# Fitting a nanobody to a Deinococcus acyl-CoA-binding protein

The target is acyl-CoA-binding protein from Deinococcus: MTSDIQAAFVRAQQDAQTLSKKPSNDVMLRLYALYKQGSGGDAGTERPGGFDFVGAAKYDAWDALRGKSTEDAQREYIELVRSLQAGS

The starting binder is a 121-residue nanobody: QVQLVETGGGSVQAGDSLTLSCAASERILRRSVFGWYRQVPGKEREPVAALFQISGITNYADSVEGRFTISRDNAKNTMYLRMSSLKPEDTAVYYCAAIDITYEGIAIYYWGQGTQVTVSS

The site under study takes in the target's helical residues Q17, N25, M28, L29, L31 and Y32, a helical stretch from F53 to A61, and loop residues K22, R47 and G49 to F51. Numbering runs sequentially along each chain and follows no antibody scheme.

All structures and effects on binding here are computed by a structure prediction model, not measured. Each round makes substitutions in the running best, initially the starting binder, and is judged against it. The model cannot place that starting binder on the target with confidence.

## The binder's three loops

Round 1. Could you tell me whether predicted affinity improves with I to D at position 57, Y to F at 103, E to D at 104 and A to I at 107?

Prediction: No, it is about steady. One substitution adds a charge to CDR2 and three remodel CDR3, but neither version has a reliable pose from which to read contacts. The starting binder remains the running best.

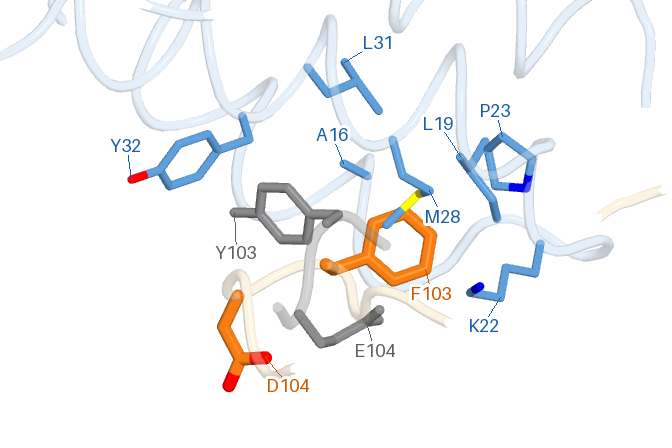
Binder Y to F at 103 and E to D at 104 near target K22, M28, L31 and Y32, with old side chains gray, new ones orange and target residues blue. Only one of the repeated predictions is pictured each time, with dashes for its possible hydrogen bonds; the text follows the consensus of the predictions, so the two can differ.

Round 2. What happens to predicted affinity with R to Q at position 31 and N to Y at 59?

Prediction: It falls. CDR1 loses a positive charge and CDR2 trades a small amide for an aromatic ring. The pose stays uncertain, so no contact explains the decline, and both are discarded.

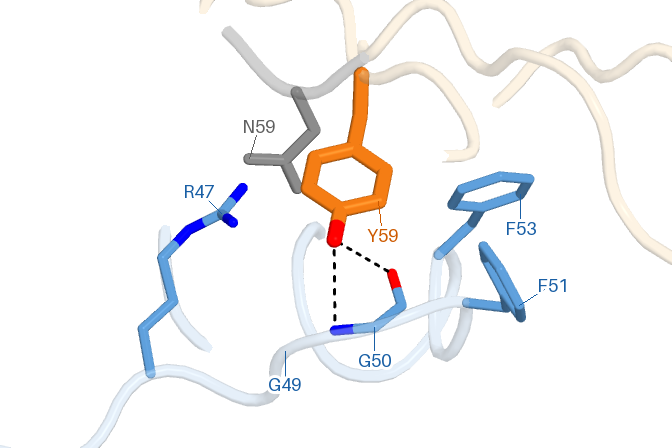
Binder N to Y at 59 beside target R47, G50, F51 and F53.

Round 3. Do F to V at position 52, N to H at 59 and G to N at 105 leave predicted affinity intact?

Prediction: No, it drops. CDR2 gives up a large ring and an amide, while CDR3 loses a flexible glycine. With no dependable pose, the cause is unclear, and none is kept.

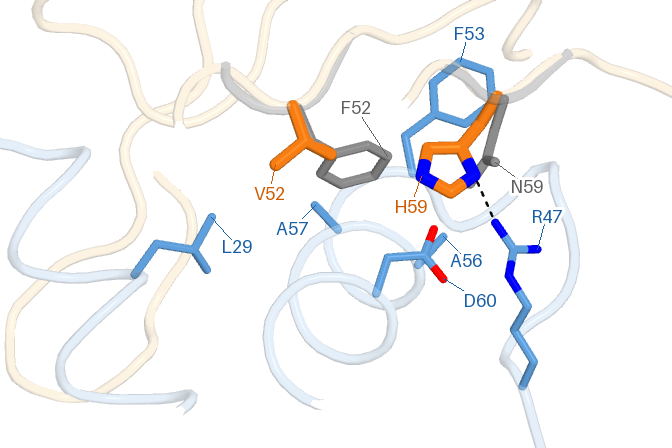
Binder F to V at 52 and N to H at 59 near target R47, F53 and D60, with the old binder laid onto the new pose.

Round 4. Should L to N at position 29 and D to E at 100 be avoided?

Prediction: Not necessarily; the pair is roughly neutral. A more polar CDR1 and a longer acid in CDR3 leave the binder's placement unresolved. The running best is unchanged.

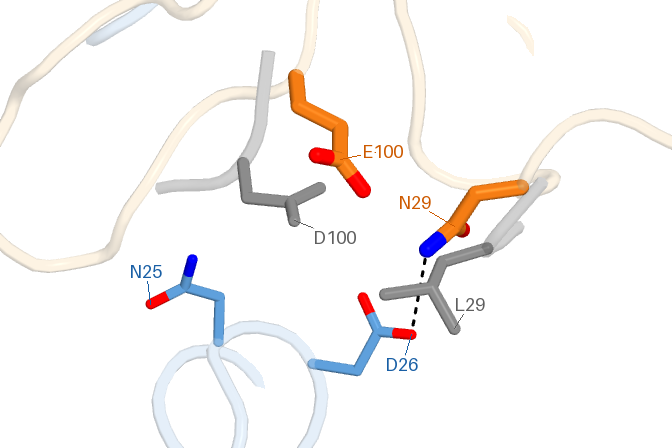
Binder L to N at 29 and D to E at 100 near target N25 and D26.

## CDR2 and CDR3

Round 5. Would you expect better affinity from A to W at position 50, F to Y at 52, I to H at 54 and A to F at 107?

Prediction: No, affinity drops. Three substitutions in CDR2 and one in CDR3 add aromatic bulk overall, without settling the pose. The set is rejected.

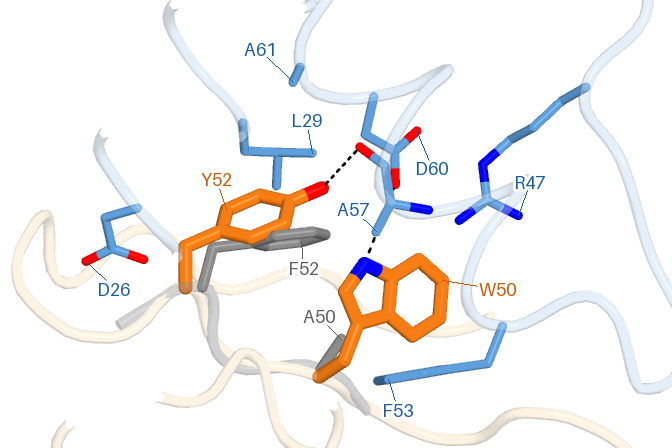
Binder A to W at 50 and F to Y at 52 near target R47, F53 and A57, with the old binder laid onto the new pose.

Round 6. How does predicted affinity respond to F to S at position 52, S to I at 55, T to I at 102 and E to P at 104?

Prediction: It falls. Hydrophobic bulk shifts within CDR2, and proline restricts the CDR3 backbone. Again there are no trustworthy contacts to explain the result, and nothing carries forward.

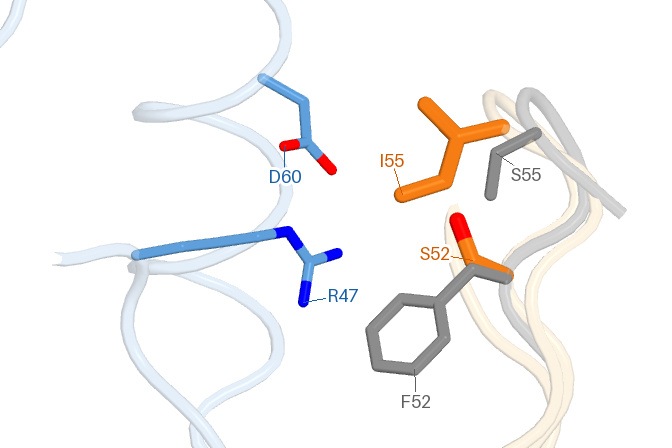
Binder F to S at 52 and S to I at 55 near target R47 and D60, with the old binder laid onto the new pose.

Round 7. Is predicted affinity preserved with I to F at position 57, T to Y at 102, G to T at 105 and Y to L at 109?

Prediction: Yes, it is about the same. CDR2 gains a ring and CDR3 has its side chains resized, yet the pose is still undetermined. The starting binder stays in place.

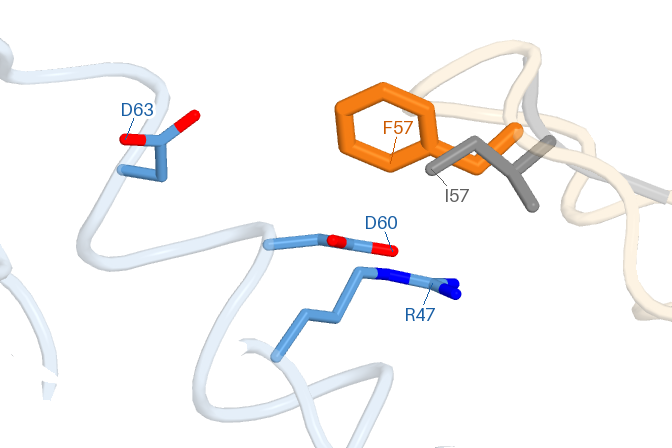
Binder I to F at 57 near target R47, D60 and D63.

Round 8. Should a designer avoid F to I at position 52 and I to V at 57?

Prediction: No, they boost binding greatly, and a confident pose emerges. In CDR2, binder I52 lies against target F53, A56, A57 and D60, while binder V57 rests on target R47.

Target alanines leave the helix surface shallow, and isoleucine may fit beside target F53 where a rigid ring cannot. The two substitutions arrive together, however, so neither earns sole credit. Both enter the running best.

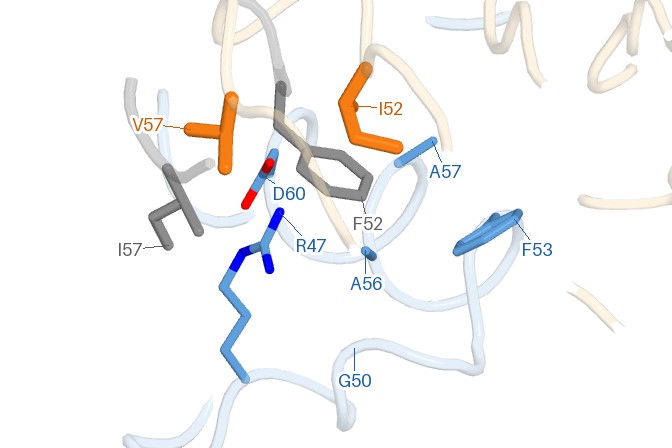
Binder F to I at 52 and I to V at 57 with target R47, F53, A56, A57 and D60.

## Around target N25 and F53

Round 9. Can you say whether predicted affinity improves with R to S at position 31, D to E at 100 and Y to S at 103?

Prediction: Yes, it improves. In CDR3, binder D100 hydrogen-bonds to target N25; the longer E100 gives up that bond, stays against N25 and forms a salt bridge with target K22. Binder S103 keeps tyrosine's contact with target L31 but loses A16 and M28. In CDR1, position 31 only grazes target N25 either way.

The salt bridge or the reduced bulk might help, but their effects cannot be separated. All three carry forward.

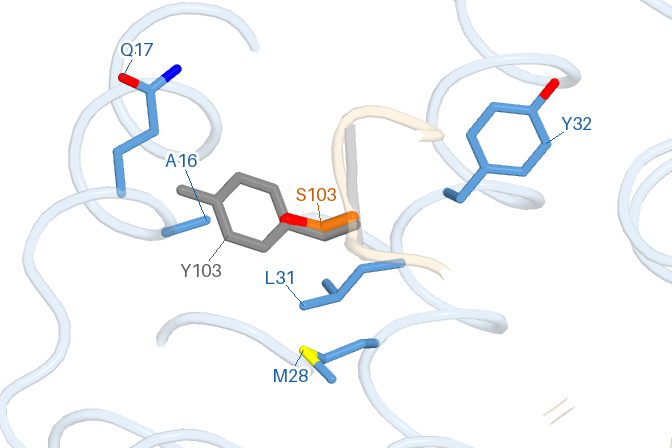
Binder Y to S at 103 near target A16, M28, L31 and Y32.

Round 10. What becomes of predicted affinity with A to L at position 50 and I to Y at 54?

Prediction: It falls sharply. Binder L50 touches target F53, as alanine does. Binder Y54 keeps target L29 and A61 but exchanges D60 for A64. Elsewhere, binder V33 and Y37 lose target F53, and binder I52 loses target A56.

The larger CDR2 side chains plausibly hold the binder away from the helix. Neither is kept.

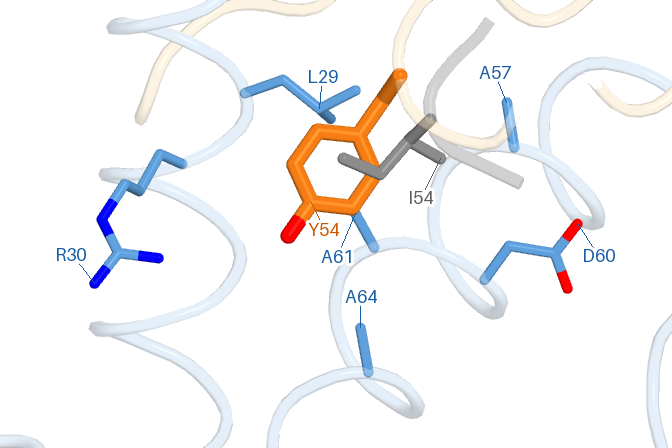
Binder I to Y at 54 near target L29, D60, A61 and A64.

Round 11. Does predicted affinity survive S to R at position 32, S to G at 55 and I to V at 101?

Prediction: No, it drops steeply, and the pose becomes unreliable. In the running best, binder S32 hydrogen-bonds to target N25, and binder S55 to target D60. Binder I101 nestles against target L29, V54 and K58, with a backbone hydrogen bond to N25.

Arginine may crowd the first spot, while glycine and valine offer less surface at the others. All three loops change at once, so blame is uncertain. The running best stands.

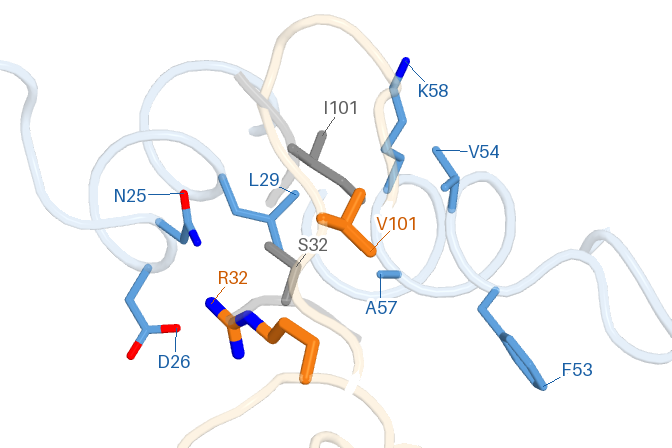
Binder S to R at 32 and I to V at 101 near target N25, L29, V54 and K58.

Round 12. Are I to W at position 52 and T to N at 102 best avoided?

Prediction: Together, yes; binding drops heavily and the model no longer settles on a pose. Binder I52 sits on target A56 and A57, whereas binder T102 merely brushes target M28 and Y32. That makes tryptophan's bulk the likelier problem, though it is not tested alone. Both are dropped.

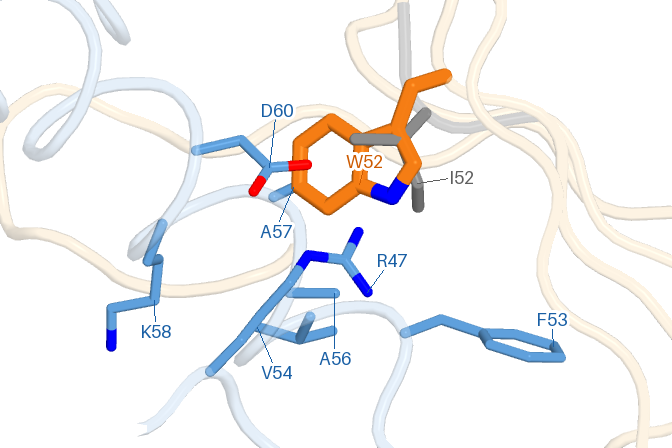
Binder I to W at 52 near target F53, A56 and A57, with the variant laid onto the earlier pose.

Round 13. Would S to P at position 31 and G to E at 105 improve predicted affinity?

Prediction: No, it drops a long way, and confidence in the pose is lost. Binder S31 hardly meets target N25, but binder G105 makes a backbone hydrogen bond to target K58.

Glutamate next to lysine looks attractive, yet this CDR3 turn may need glycine's backbone freedom. Proline could also distort CDR1. The pair is discarded.

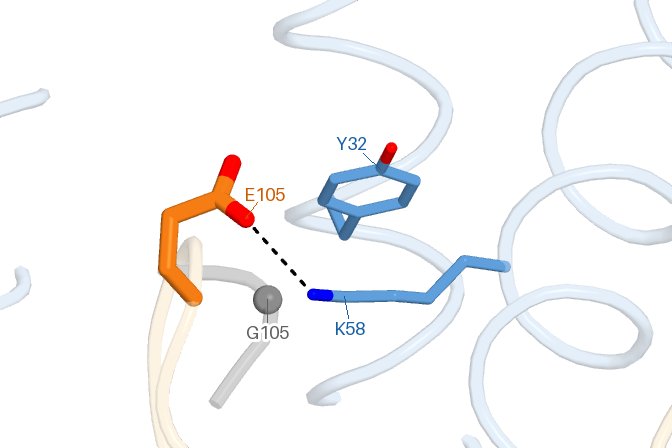
Binder G to E at 105 near target Y32 and K58.

## The target's F53 helix and its surroundings

Round 14. What happens to predicted affinity when the binder takes A to W at position 50, I to W at 52 and E to S at 100?

Prediction: It falls steeply. Both tryptophans touch target F53, and binder W52 retains target A56 and A57. However, binder V33, Y37 and P47 all lose target F53. Binder S100 stays on target N25 without the salt bridge to K22.

The big rings appear to displace the residues that cradle target F53. None of the three is retained.

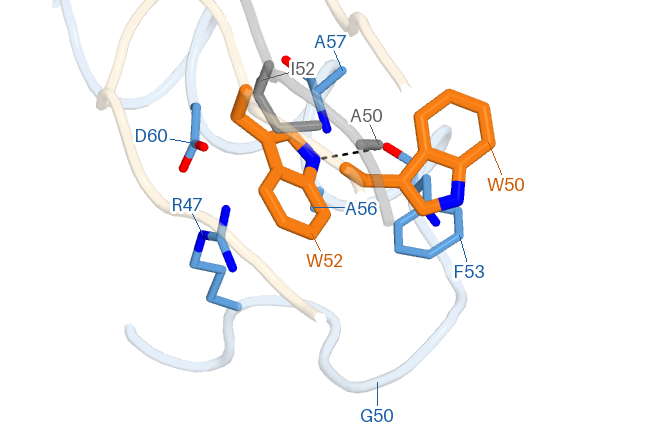
Binder A to W at 50 and I to W at 52 near target F53, A56 and A57.

Round 15. Do S to Y at position 31, I to V at 54, S to L at 55 and E to A at 100 leave predicted affinity intact?

Prediction: It actually increases. Binder Y31 still only skims target N25. Binder V54 keeps target D60 and A61 but releases L29. Binder L55 leans on target D60 without serine's hydrogen bond, and binder A100 stays on target N25 without the K22 salt bridge. Meanwhile, binder I101 gains target A57, and binder E104 hydrogen-bonds to target Q17.

Neither lost polar bond is therefore essential here. The loops may simply seat better, and all four substitutions join the running best.

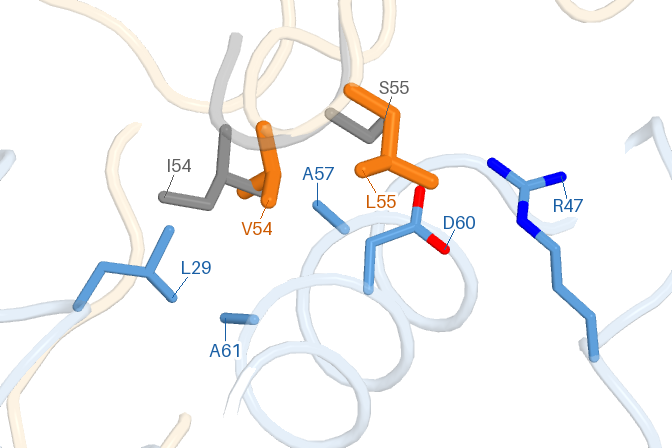
Binder I to V at 54 and S to L at 55 near target L29, D60 and A61.

Round 16. Should L to Y at position 55, N to H at 59, E to L at 104 and A to R at 107 be avoided?

Prediction: As a set, yes; binding drops markedly. Binder Y55 adds contacts with target A61 and A64, including a hydrogen bond to the A61 backbone, and binder Y109 reaches target V54. Binder R107 stays on target V54 and forms a salt bridge with target D52, but approaches the like-charged K58.

Binder H59 keeps asparagine's hydrogen bond to target R47 but loses target G50, and binder L104 cannot hydrogen-bond to target Q17. Binder V33, Y37 and I52 also leave target F53. The peripheral gains apparently cannot repay these losses, and the set is rejected.

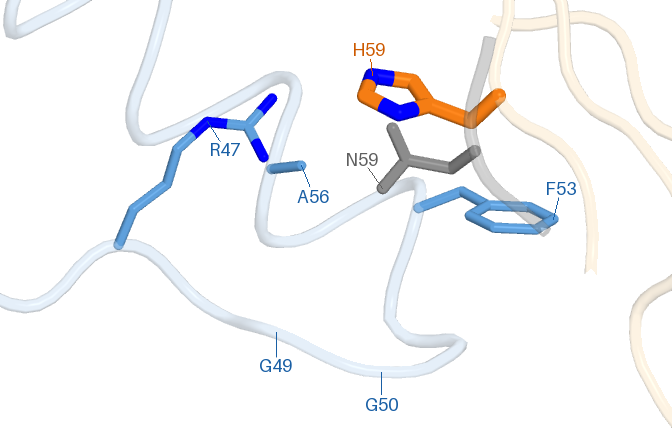
Binder N to H at 59 beside target R47, G50 and F53.

Round 17. Could you tell me whether I to V at position 52, L to N at 55, S to Y at 103 and G to L at 105 improve predicted affinity?

Prediction: No, it drops sharply, leaving no reliable pose. The original side chains meet target F53, A56 and A57 (position 52), D60 (55) and L31 (103), while the glycine backbone bonds to target K58. Valine may underfill its space, and leucine may strain the CDR3 turn, but no cause is isolated. The running best holds.

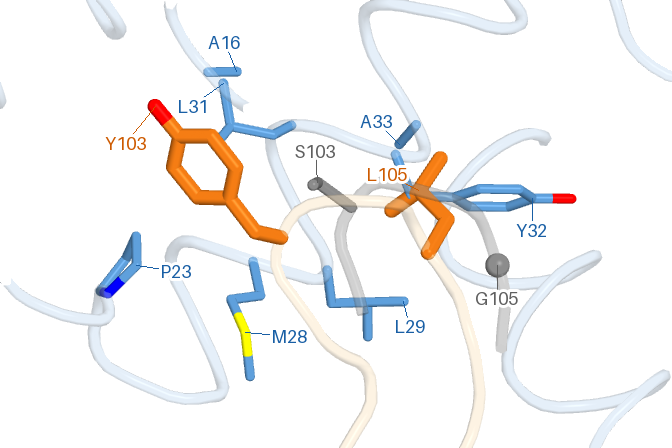
Binder S to Y at 103 and G to L at 105 near target M28, L31 and Y32, with the variant laid onto the earlier pose.

Round 18. How does predicted affinity change with Y to G at position 31, S to I at 32, S to G at 103 and I to T at 108?

Prediction: It falls greatly. Binder G31 only brushes target N25, D26 and L29, while binder I32 moves from faint contact with target L29 and A57 onto N25. Binder G103 loosens the contact with target L31, and binder T108 loses a slight touch on target K22.

Binder R30 swaps its backbone hydrogen bond to target N25 for a salt bridge with D26, and binder V33 and I52 lose target F53. This suggests that CDR1 shifts at the expense of central packing. None is kept.

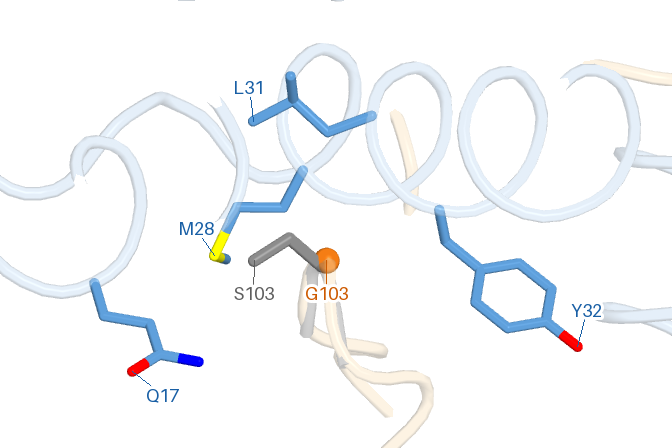
Binder S to G at 103 near target M28, L31 and Y32.

## The whole interface

The overall best is the design from round 15: QVQLVETGGGSVQAGDSLTLSCAASERILRYSVFGWYRQVPGKEREPVAALIQVLGVTNYADSVEGRFTISRDNAKNTMYLRMSSLKPEDTAVYYCAAIAITSEGIAIYYWGQGTQVTVSS

It carries Y31, I52, V54, L55, V57, A100 and S103, has a confident modelled interface, and is predicted to bind far better than the starting binder.

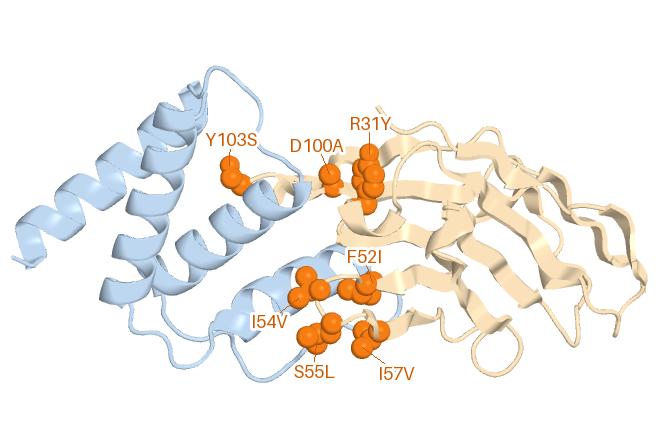
The final complex, with the target pale blue, the binder pale orange and side chains that differ from the start as orange spheres.

The predictions favor a snug hydrophobic cradle for target F53, built from binder V33, Y37, P47, A50 and I52. They favor a small residue at 50 and a medium, branched one at 52, with aliphatic side chains at 54 and 55 along the same helix. Binder N59 supplies an amide for target R47 and the G50 backbone.

In CDR3, the favored arrangement has binder I101 against target L29, V54, A57 and K58, with I99 and A107 also on target V54. Small residues at 100 and 103 meet target N25 and L31, binder E104 hydrogen-bonds to target Q17, and binder G105 bonds through its backbone to target K58. In CDR1, the backbone of binder R30 holds target N25.

These preferences are inferred from grouped substitutions. They argue against large rings at binder positions 50, 52 and 54, against replacing G105, and against gaining an outlying salt bridge at the cost of the packing around target F53.